User: An arginine on a target loop, lying against a leucine and a methionine of the antibody, stands out at this site. The target is an alkaline proteinase inhibitor/outer membrane lipoprotein Omp19 domain-containing protein from Alphaproteobacteria. The binder is an antibody Fv, numbered sequentially along each chain.

Target: MKWAAVMAVAMAISSAASGQTLKLMDLVDPAMLKDIYGAWELQDAKGRKRCRVVLKSESTIGGSQIDVAKDCARTFPVMDEIAAWRLYEGWTIGFADATRKLRIRFSTPDNRYVAEPETDGIFTIVKK

Starting design: VH: EVKLEESGGGLVQPGRSMKLSCVASGFDFSDHSINWVRQSPEKGLEWIAQILSKDMGYETYYSDSVKGRFTISRDDSKSSVYLQMKNLRSEDMGIYYCTWEGVKSENWGQGTSVTVSS VL: DVVMTQTPLSLPVSLGDQASISCRSSQSFPNKYDLVLLHWYLQKPGQSPKLLIHRVSNRASGVPDRFSGSGSGTDFTLKISRVEAEDLGVYFCSQAVTLPFTFGGGTKLELK

Structure prediction before any mutation:
Amino acid sequence: MKWAAVMAVAMAISSAASGQTLKLMDLVDPAMLKDIYGAWELQDAKGRKRCRVVLKSESTIGGSQIDVAKDCARTFPVMDEIAAWRLYEGWTIGFADATRKLRIRFSTPDNRYVAEPETDGIFTIVKK
Amino acid sequence: EVKLEESGGGLVQPGRSMKLSCVASGFDFSDHSINWVRQSPEKGLEWIAQILSKDMGYETYYSDSVKGRFTISRDDSKSSVYLQMKNLRSEDMGIYYCTWEGVKSENWGQGTSVTVSS
Amino acid sequence: DVVMTQTPLSLPVSLGDQASISCRSSQSFPNKYDLVLLHWYLQKPGQSPKLLIHRVSNRASGVPDRFSGSGSGTDFTLKISRVEAEDLGVYFCSQAVTLPFTFGGGTKLELK
């Protein structure tokens, strides 16, 4: 958690431009990636709608495997289409669909991941 | 309406090079992956290559049969995708299509014919 | 590579018949997300393939409801409830789940 926060600040200073050409994060220390892998919760702005995902290390076309909870699409319909996740410079987490189109990105300007665009009301993703 | 138009095919001798082009309109080209697929009587439909969008890093993927010989590229400012084919073989003969795909839709161009003959 | 095997290779029919075309993959596709990129195409003479069914069972825009797709695991089926003249041509299945993306060998739907 503290390493991720420090790296997030450093990556924000490196200015991976939001909404422009995203650059995949180069190889990082595996210990730092350990804080990214695992269970996360998508939430709307008020925290009333929630669902869980698991960010996995195993490869798939378009990035790394993501497990989306079976009921997640009822809460956030776009999640029915998400098939992979990837990490970009600036600690941006991207969710891609099965045709390898980037659908949602989560940036961390203030030590929390905020969605851009805000699709189906998804506002943030929180590590569990 | 979505339109894909291939060009640049024709007759080529074995071992030579050829560059195919595909011009797209009617959708947000820069947001989508683009593929090349070829069709021949002997091998049917074969996926050849894919290039991802800008936001996906312009990553490329190739079938083993063309890896190292073919290069896919795109120019989003021209809404165009290209296939540079080097060291062509008789088994590369066929109709080459570019395709656009989304989760719920997919469009193919009309195709451009590549004949590899001495 | 995932091999997509279609049967039959040729399907002679009379107009109004039901038709059923099978596509079998050499590897199972997990269905944990309902995102099995298994598609069906129709290619009419002199034309490029056109998408008919995407993700196993979803009809593409403008495709009549006499077409239906189903299946899971390794076994997938395209059905036409009442064949019309415009349905004649070659049908292909494809998978875009794993690299390389692969196509079936085709099934020719033709008049008896």
């Amino acid at each position: 958690m503290k390493w991720a926060a420090v790296m997030a600040v450093a990556m924000a200073i490196s200015s991976a431009a939001s909404g422009q050409t995203l650059k995949l994060m180069d190889l990082v220390d595996p210990a730092m990636l350990k804080d990214i892998y695992g269970a996360w919760e998508l939430q709307d702005a008020k925290g009333r709608k929630r669902c869980r995902v698991v960010l996995k290390s195993e490869s798939t076309i378009g990035g790394s495997q993501i497990d989306v909870a079976k009921d997640c699409a009822r809460t956030f319909p776009v999640m029915d289409e998400i098939a992979a996740w990837r990490l970009y410079e600036g600690w941006t987490i991207g969710f891609a669909d099965a045709t390898r189109k980037l659908r949602i990105r989560f940036s961390t300007p203030d030590n929390r991941y905020v969605a851009e665009p805000e699709t189906d009301g998804i506002f943030t993703i929180v590590k569990k | 309406e979505v339109k894909l138009e291939e060009s640049g095919g024709g007759l080529v001798q074995p071992g030579r090079s050829m560059k195919l082009s595909c011009v797209a309109s009617g959708f947000d080209f820069s947001d989508h992956s683009i593929n090349w697929v070829r069709q021949s009587p002997e091998k049917g439909l074969e996926w050849i290559a894919q290039i991802l969008s800008k936001d996906m890093g312009y990553e490329t993927y190739y079938s083993d049969s063309v890896k190292g010989r073919f290069t896919i590229s795109r120019d989003d400012s021209k809404s165009s995708v290209y296939l540079q084919m080097k060291n062509l073989r008789s088994e590369d003969m066929g109709i080459y299509y570019c395709t656009w795909e989304g989760v719920k839709s997919e469009n193919w161009g009309q195709g451009t014919s590549v004949t590899v003959s001495s | 590579d995932v091999v997509m095997t279609q049967t039959p290779l040729s399907l002679p029919v009379s107009l109004g018949d039901q038709a059923s075309i099978s596509c079998r993959s050499s590897q199972s596709f997990p269905n944990k997300y309902d995102l099995v990129l298994l598609h069906w195409y129709l290619q009419k003479p002199g034309q490029s393939p056109k998408l008919l069914i995407h993700r196993v069972s979803n009809r593409a825009s403008g495709v009549p409801d006499r077409f239906s797709g189903s299946g899971s695991g390794t076994d997938f089926t395209l059905k036409i409830s009442r064949v019309e003249a415009e349905d004649l041509g070659v049908y292909f299945c494809s998978q875009a789940v794993t690299l390389p993306f692969t196509f079936g060998g085709g099934t020719k739907l033709e008049l008896k």

How do they meet?

Advisor: That arginine is target Arg100, and its partners are VH Leu52 and Met56. Nearby, VH Glu59 forms a salt bridge with target Arg86, while target Ile61 meets side chains from both VH and VL. All structures and binding effects here are computed estimates, untested by experiment.

User: What does VL leucine 99 to alanine do?

Advisor: This CDR-L3 leucine rests against target Ile61. Predicted binding is about the same, so the starting design remains the current lead. Alanine hardly reaches the isoleucine, suggesting that this contact is dispensable.

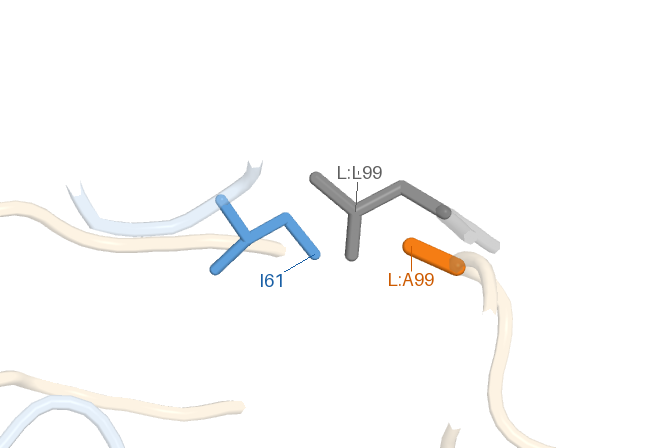
VL leucine 99 to alanine beside target Ile61, with the old side chain gray, the new one orange and the target blue. In every panel, a dashed line is a polar contact in that particular model; the description keeps to bonds found in a majority of the models.

User: And VH leucine 52 to arginine?

Advisor: This is the CDR-H2 leucine against target Arg100. The substitution is predicted to weaken binding greatly, and no reliable bound arrangement emerges. A long, positive side chain may crowd and repel the target arginine.

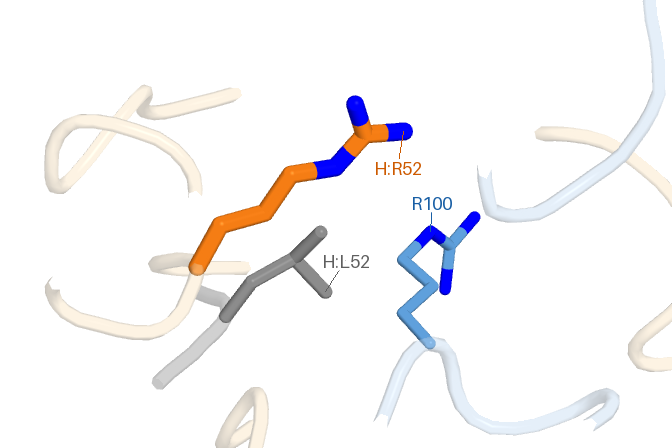
VH leucine 52 to arginine, with target Arg100.

User: What about VH leucine 52 to glutamine?

Advisor: Replacing the same partner of target Arg100 again brings a large predicted loss, with the complex left uncertain. Glutamine is neutral, so repulsion cannot explain both results. Leucine's shape and nonpolar surface probably suit the arginine's hydrocarbon stem.

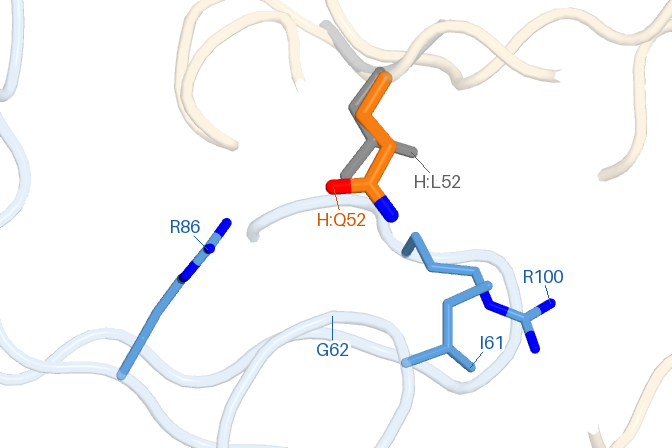
VH leucine 52 to glutamine among target Ile61, Gly62, Arg86 and Arg100.

User: How does VH valine 103 to tyrosine fare together with VL lysine 32 to arginine?

Advisor: The CDR-H3 valine touches target Glu81 and Asp97. The CDR-L1 lysine forms a salt bridge with target Asp67 but lies near the similarly charged target Lys56. The pair is predicted to strengthen binding and enters the current lead. Tyrosine lies against target Glu81, while arginine trades the lysine's contacts for a hydrogen bond to the backbone of target Ile82. Either the broad ring or the new bond could help, and this round cannot separate them.

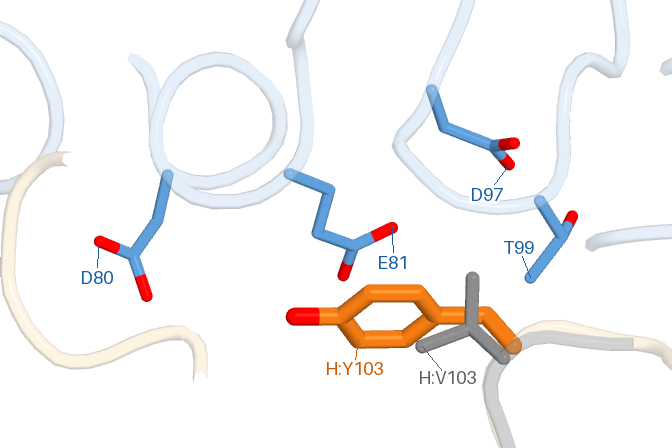
VH valine 103 to tyrosine near target Asp80, Glu81, Asp97 and Thr99, with the old binder overlaid on the new pose.

User: What happens with VL phenylalanine 101 to glutamate?

Advisor: This CDR-L3 ring sits against target Ile61. Binding is predicted to weaken sharply. There is no dependable pose to inspect, but putting a charge against a hydrophobic side chain is a likely cost.

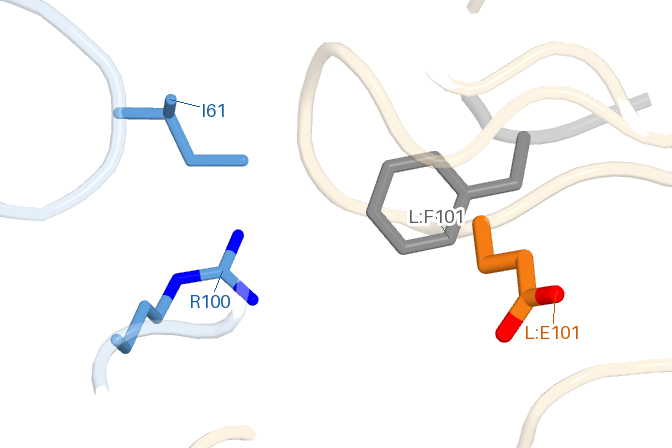
VL phenylalanine 101 to glutamate, with target Ile61 and Arg100.

User: And VH tyrosine 103 to leucine?

Advisor: The tyrosine contacts Glu81 in a target helix. Leucine gives a large predicted loss and no trustworthy placement of the antibody. Since the smaller valine supports a complex, the trouble may be leucine's particular shape more than the missing ring.

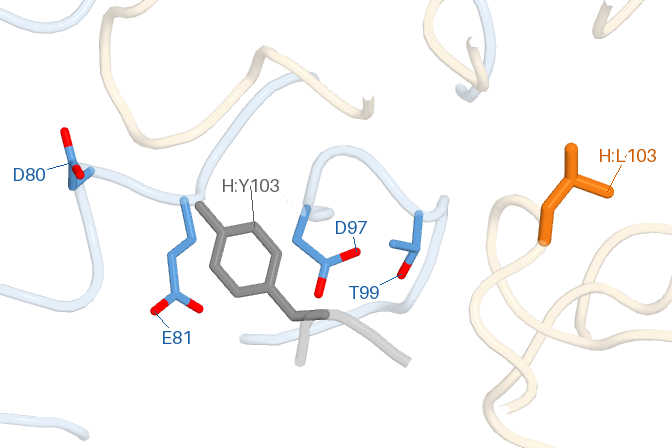
VH tyrosine 103 to leucine, overlaid on the earlier pose near target Asp80, Glu81, Asp97 and Thr99.

User: What of VH serine 33 to arginine plus VH aspartate 55 to glutamine?

Advisor: The CDR-H1 serine hydrogen-bonds to the backbone of target Thr99. The CDR-H2 aspartate touches target Leu102 and bonds through its own backbone to target Tyr88. Together the substitutions are predicted to weaken binding severely, leaving the pose unresolved. Arginine may be too bulky for the serine's place, but either change could be responsible.

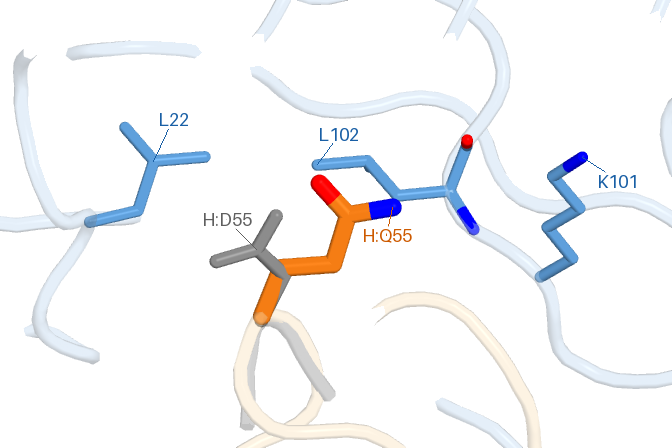
VH aspartate 55 to glutamine, overlaid on the earlier pose beside target Leu22, Lys101 and Leu102.

User: How about VH glycine 57 to proline?

Advisor: This CDR-H2 glycine only grazes target Leu24 and Arg86. Predicted binding is essentially unchanged, and proline is not kept. It settles against target Leu24, but VH Lys54 loses contact with target Thr21, and VH Met56 with target Gly62. These effects may cancel.

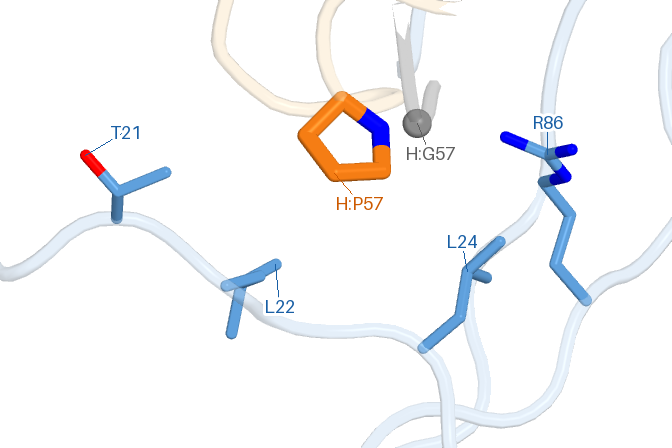
VH glycine 57 to proline, with target Thr21, Leu22, Leu24 and Arg86.

User: What follows from VH aspartate 28 to asparagine with VH tyrosine 103 to valine?

Advisor: The CDR-H1 aspartate has no persistent target contact, while the tyrosine meets target Glu81. The result is a predicted loss. Asparagine also stays unengaged, valine touches target Glu81 and Asp97 again, and VL Leu99 leaves target Ile61. This hints that tyrosine contributes to the earlier gain, although the accompanying substitution prevents a clean test.

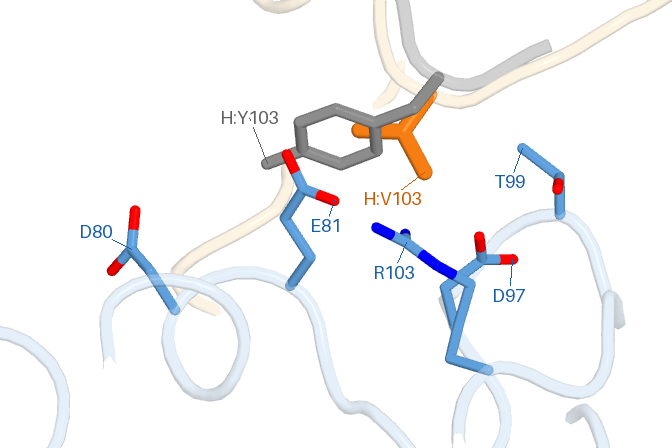
VH tyrosine 103 to valine among target Asp80, Glu81, Asp97, Thr99 and Arg103.

User: And VL leucine 99 to phenylalanine?

Advisor: Enlarging this neighbor of target Ile61 makes little predicted difference, so leucine stays. The ring merely brushes target Arg100, and a salt bridge appears between VH Asp55 and target Arg105. Taken with alanine, this suggests a position tolerant of different sizes.

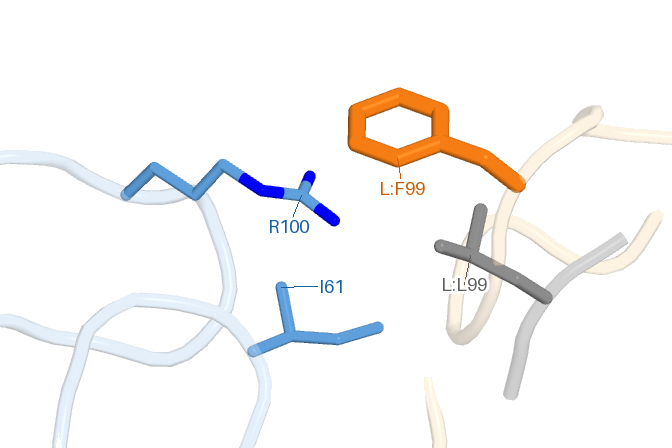
VL leucine 99 to phenylalanine, with target Ile61 and Arg100.

User: What does VH glycine 57 to aspartate do?

Advisor: The glycine, as before, scarcely meets target Leu24 and Arg86. Aspartate brings a predicted gain and joins the current lead. It makes only glancing contact with target Arg86, so direct contacts do not explain the result, though longer-range charge attraction is plausible.

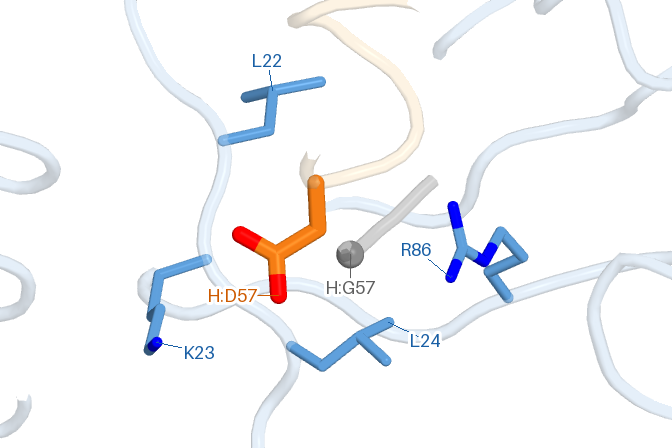
VH glycine 57 to aspartate near target Leu22, Lys23, Leu24 and Arg86.

User: How about VL tyrosine 33 to phenylalanine?

Advisor: This CDR-L1 tyrosine has no lasting contact with the target. Predicted binding holds level, and the current lead stands. Phenylalanine is equally uninvolved, so the hydroxyl seems unimportant. Elsewhere, VH Glu101 gains a salt bridge with target Arg100, without evident benefit.

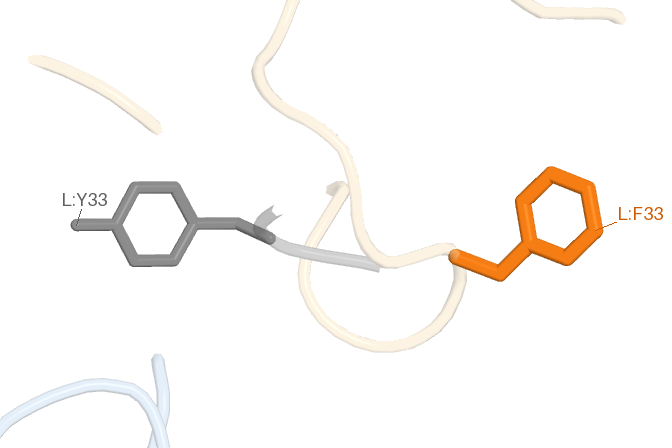
VL tyrosine 33 to phenylalanine, with the old binder overlaid on the new pose and no target residue near enough to draw.

User: And its neighbor, VL aspartate 34 to serine?

Advisor: The aspartate sits close to another negative charge, target Asp80. Serine is predicted to strengthen binding and is carried forward. It nestles against that residue, hydrogen-bonding to both its side chain and its backbone. VL Arg32 also gains contact with target Val68 and a hydrogen bond to the backbone of target Met79. Replacing a repelling charge with a small hydrogen-bond donor probably lets CDR-L1 settle against the helix.

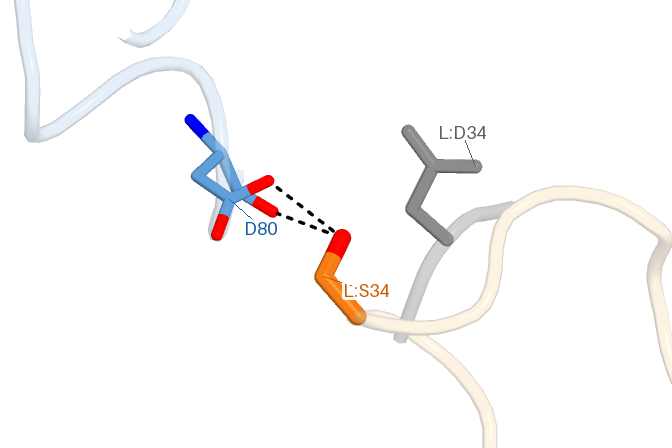
VL aspartate 34 to serine beside target Asp80.

User: What about VH glycine 102 to aspartate?

Advisor: This CDR-H3 glycine lightly brushes target Thr99. The substitution yields a predicted gain and becomes part of the current lead. The new aspartate lies near target Asp97, where like charges should repel, so the contacts leave this result unexplained.

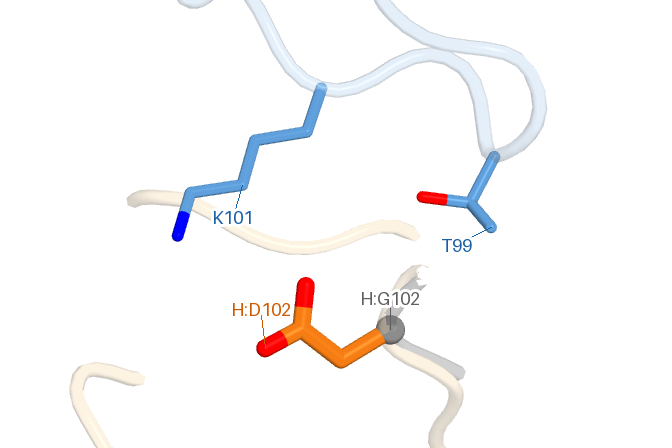
VH glycine 102 to aspartate, with target Thr99 and Lys101.

User: Which design comes out best overall?

Advisor: The best by prediction is: VH: EVKLEESGGGLVQPGRSMKLSCVASGFDFSDHSINWVRQSPEKGLEWIAQILSKDMDYETYYSDSVKGRFTISRDDSKSSVYLQMKNLRSEDMGIYYCTWEDYKSENWGQGTSVTVSS VL: DVVMTQTPLSLPVSLGDQASISCRSSQSFPNRYSLVLLHWYLQKPGQSPKLLIHRVSNRASGVPDRFSGSGSGTDFTLKISRVEAEDLGVYFCSQAVTLPFTFGGGTKLELK

It carries VH glycine 57 to aspartate, glycine 102 to aspartate and valine 103 to tyrosine, plus VL lysine 32 to arginine and aspartate 34 to serine. Together they give a large predicted gain over the start, with a confidently modeled interface.

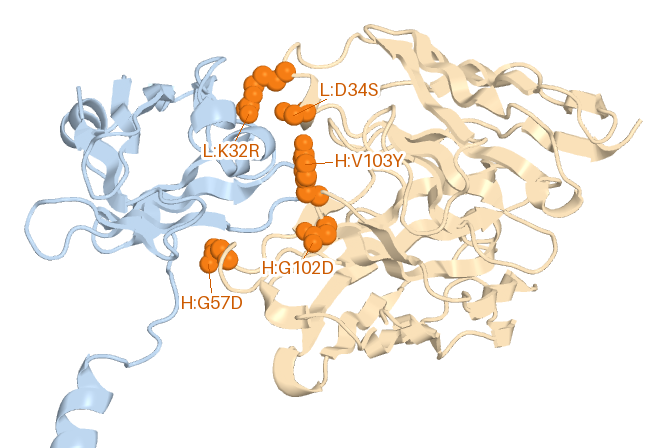
The whole final complex, with the target pale blue, the binder pale orange and side chains that differ from the start as orange spheres.

User: So what does this target want from a binder?

Advisor: The predictions favor a nonpolar center. VH Leu52 lies against target Arg100, and VL Phe101 joins VH Tyr61 against target Ile61. VH Met56, never varied, spans target Gly62, Arg86, Ala96, Arg100 and Leu102.

Around that center, they favor well-matched polar groups. VH Glu59 and Glu101 pair with target Arg86 and Arg100 respectively, and the small VH Ser33 bonds to the backbone of target Thr99. Along the acidic helix, the preferred set is a neutral serine at VL 34, an arginine at VL 32 reaching the target backbone, and a tyrosine at VH 103, though the last two share their credit. Aspartate is favored over glycine at VH 57 and 102, for reasons that remain unclear.

The predictions argue against charged or polar replacements at VH 52 and VL 101, leucine at VH 103, an acid at VL 34, and arginine at VH 33 combined with glutamine at VH 55. The substitutions tried at VL 33 and 99 make little predicted difference.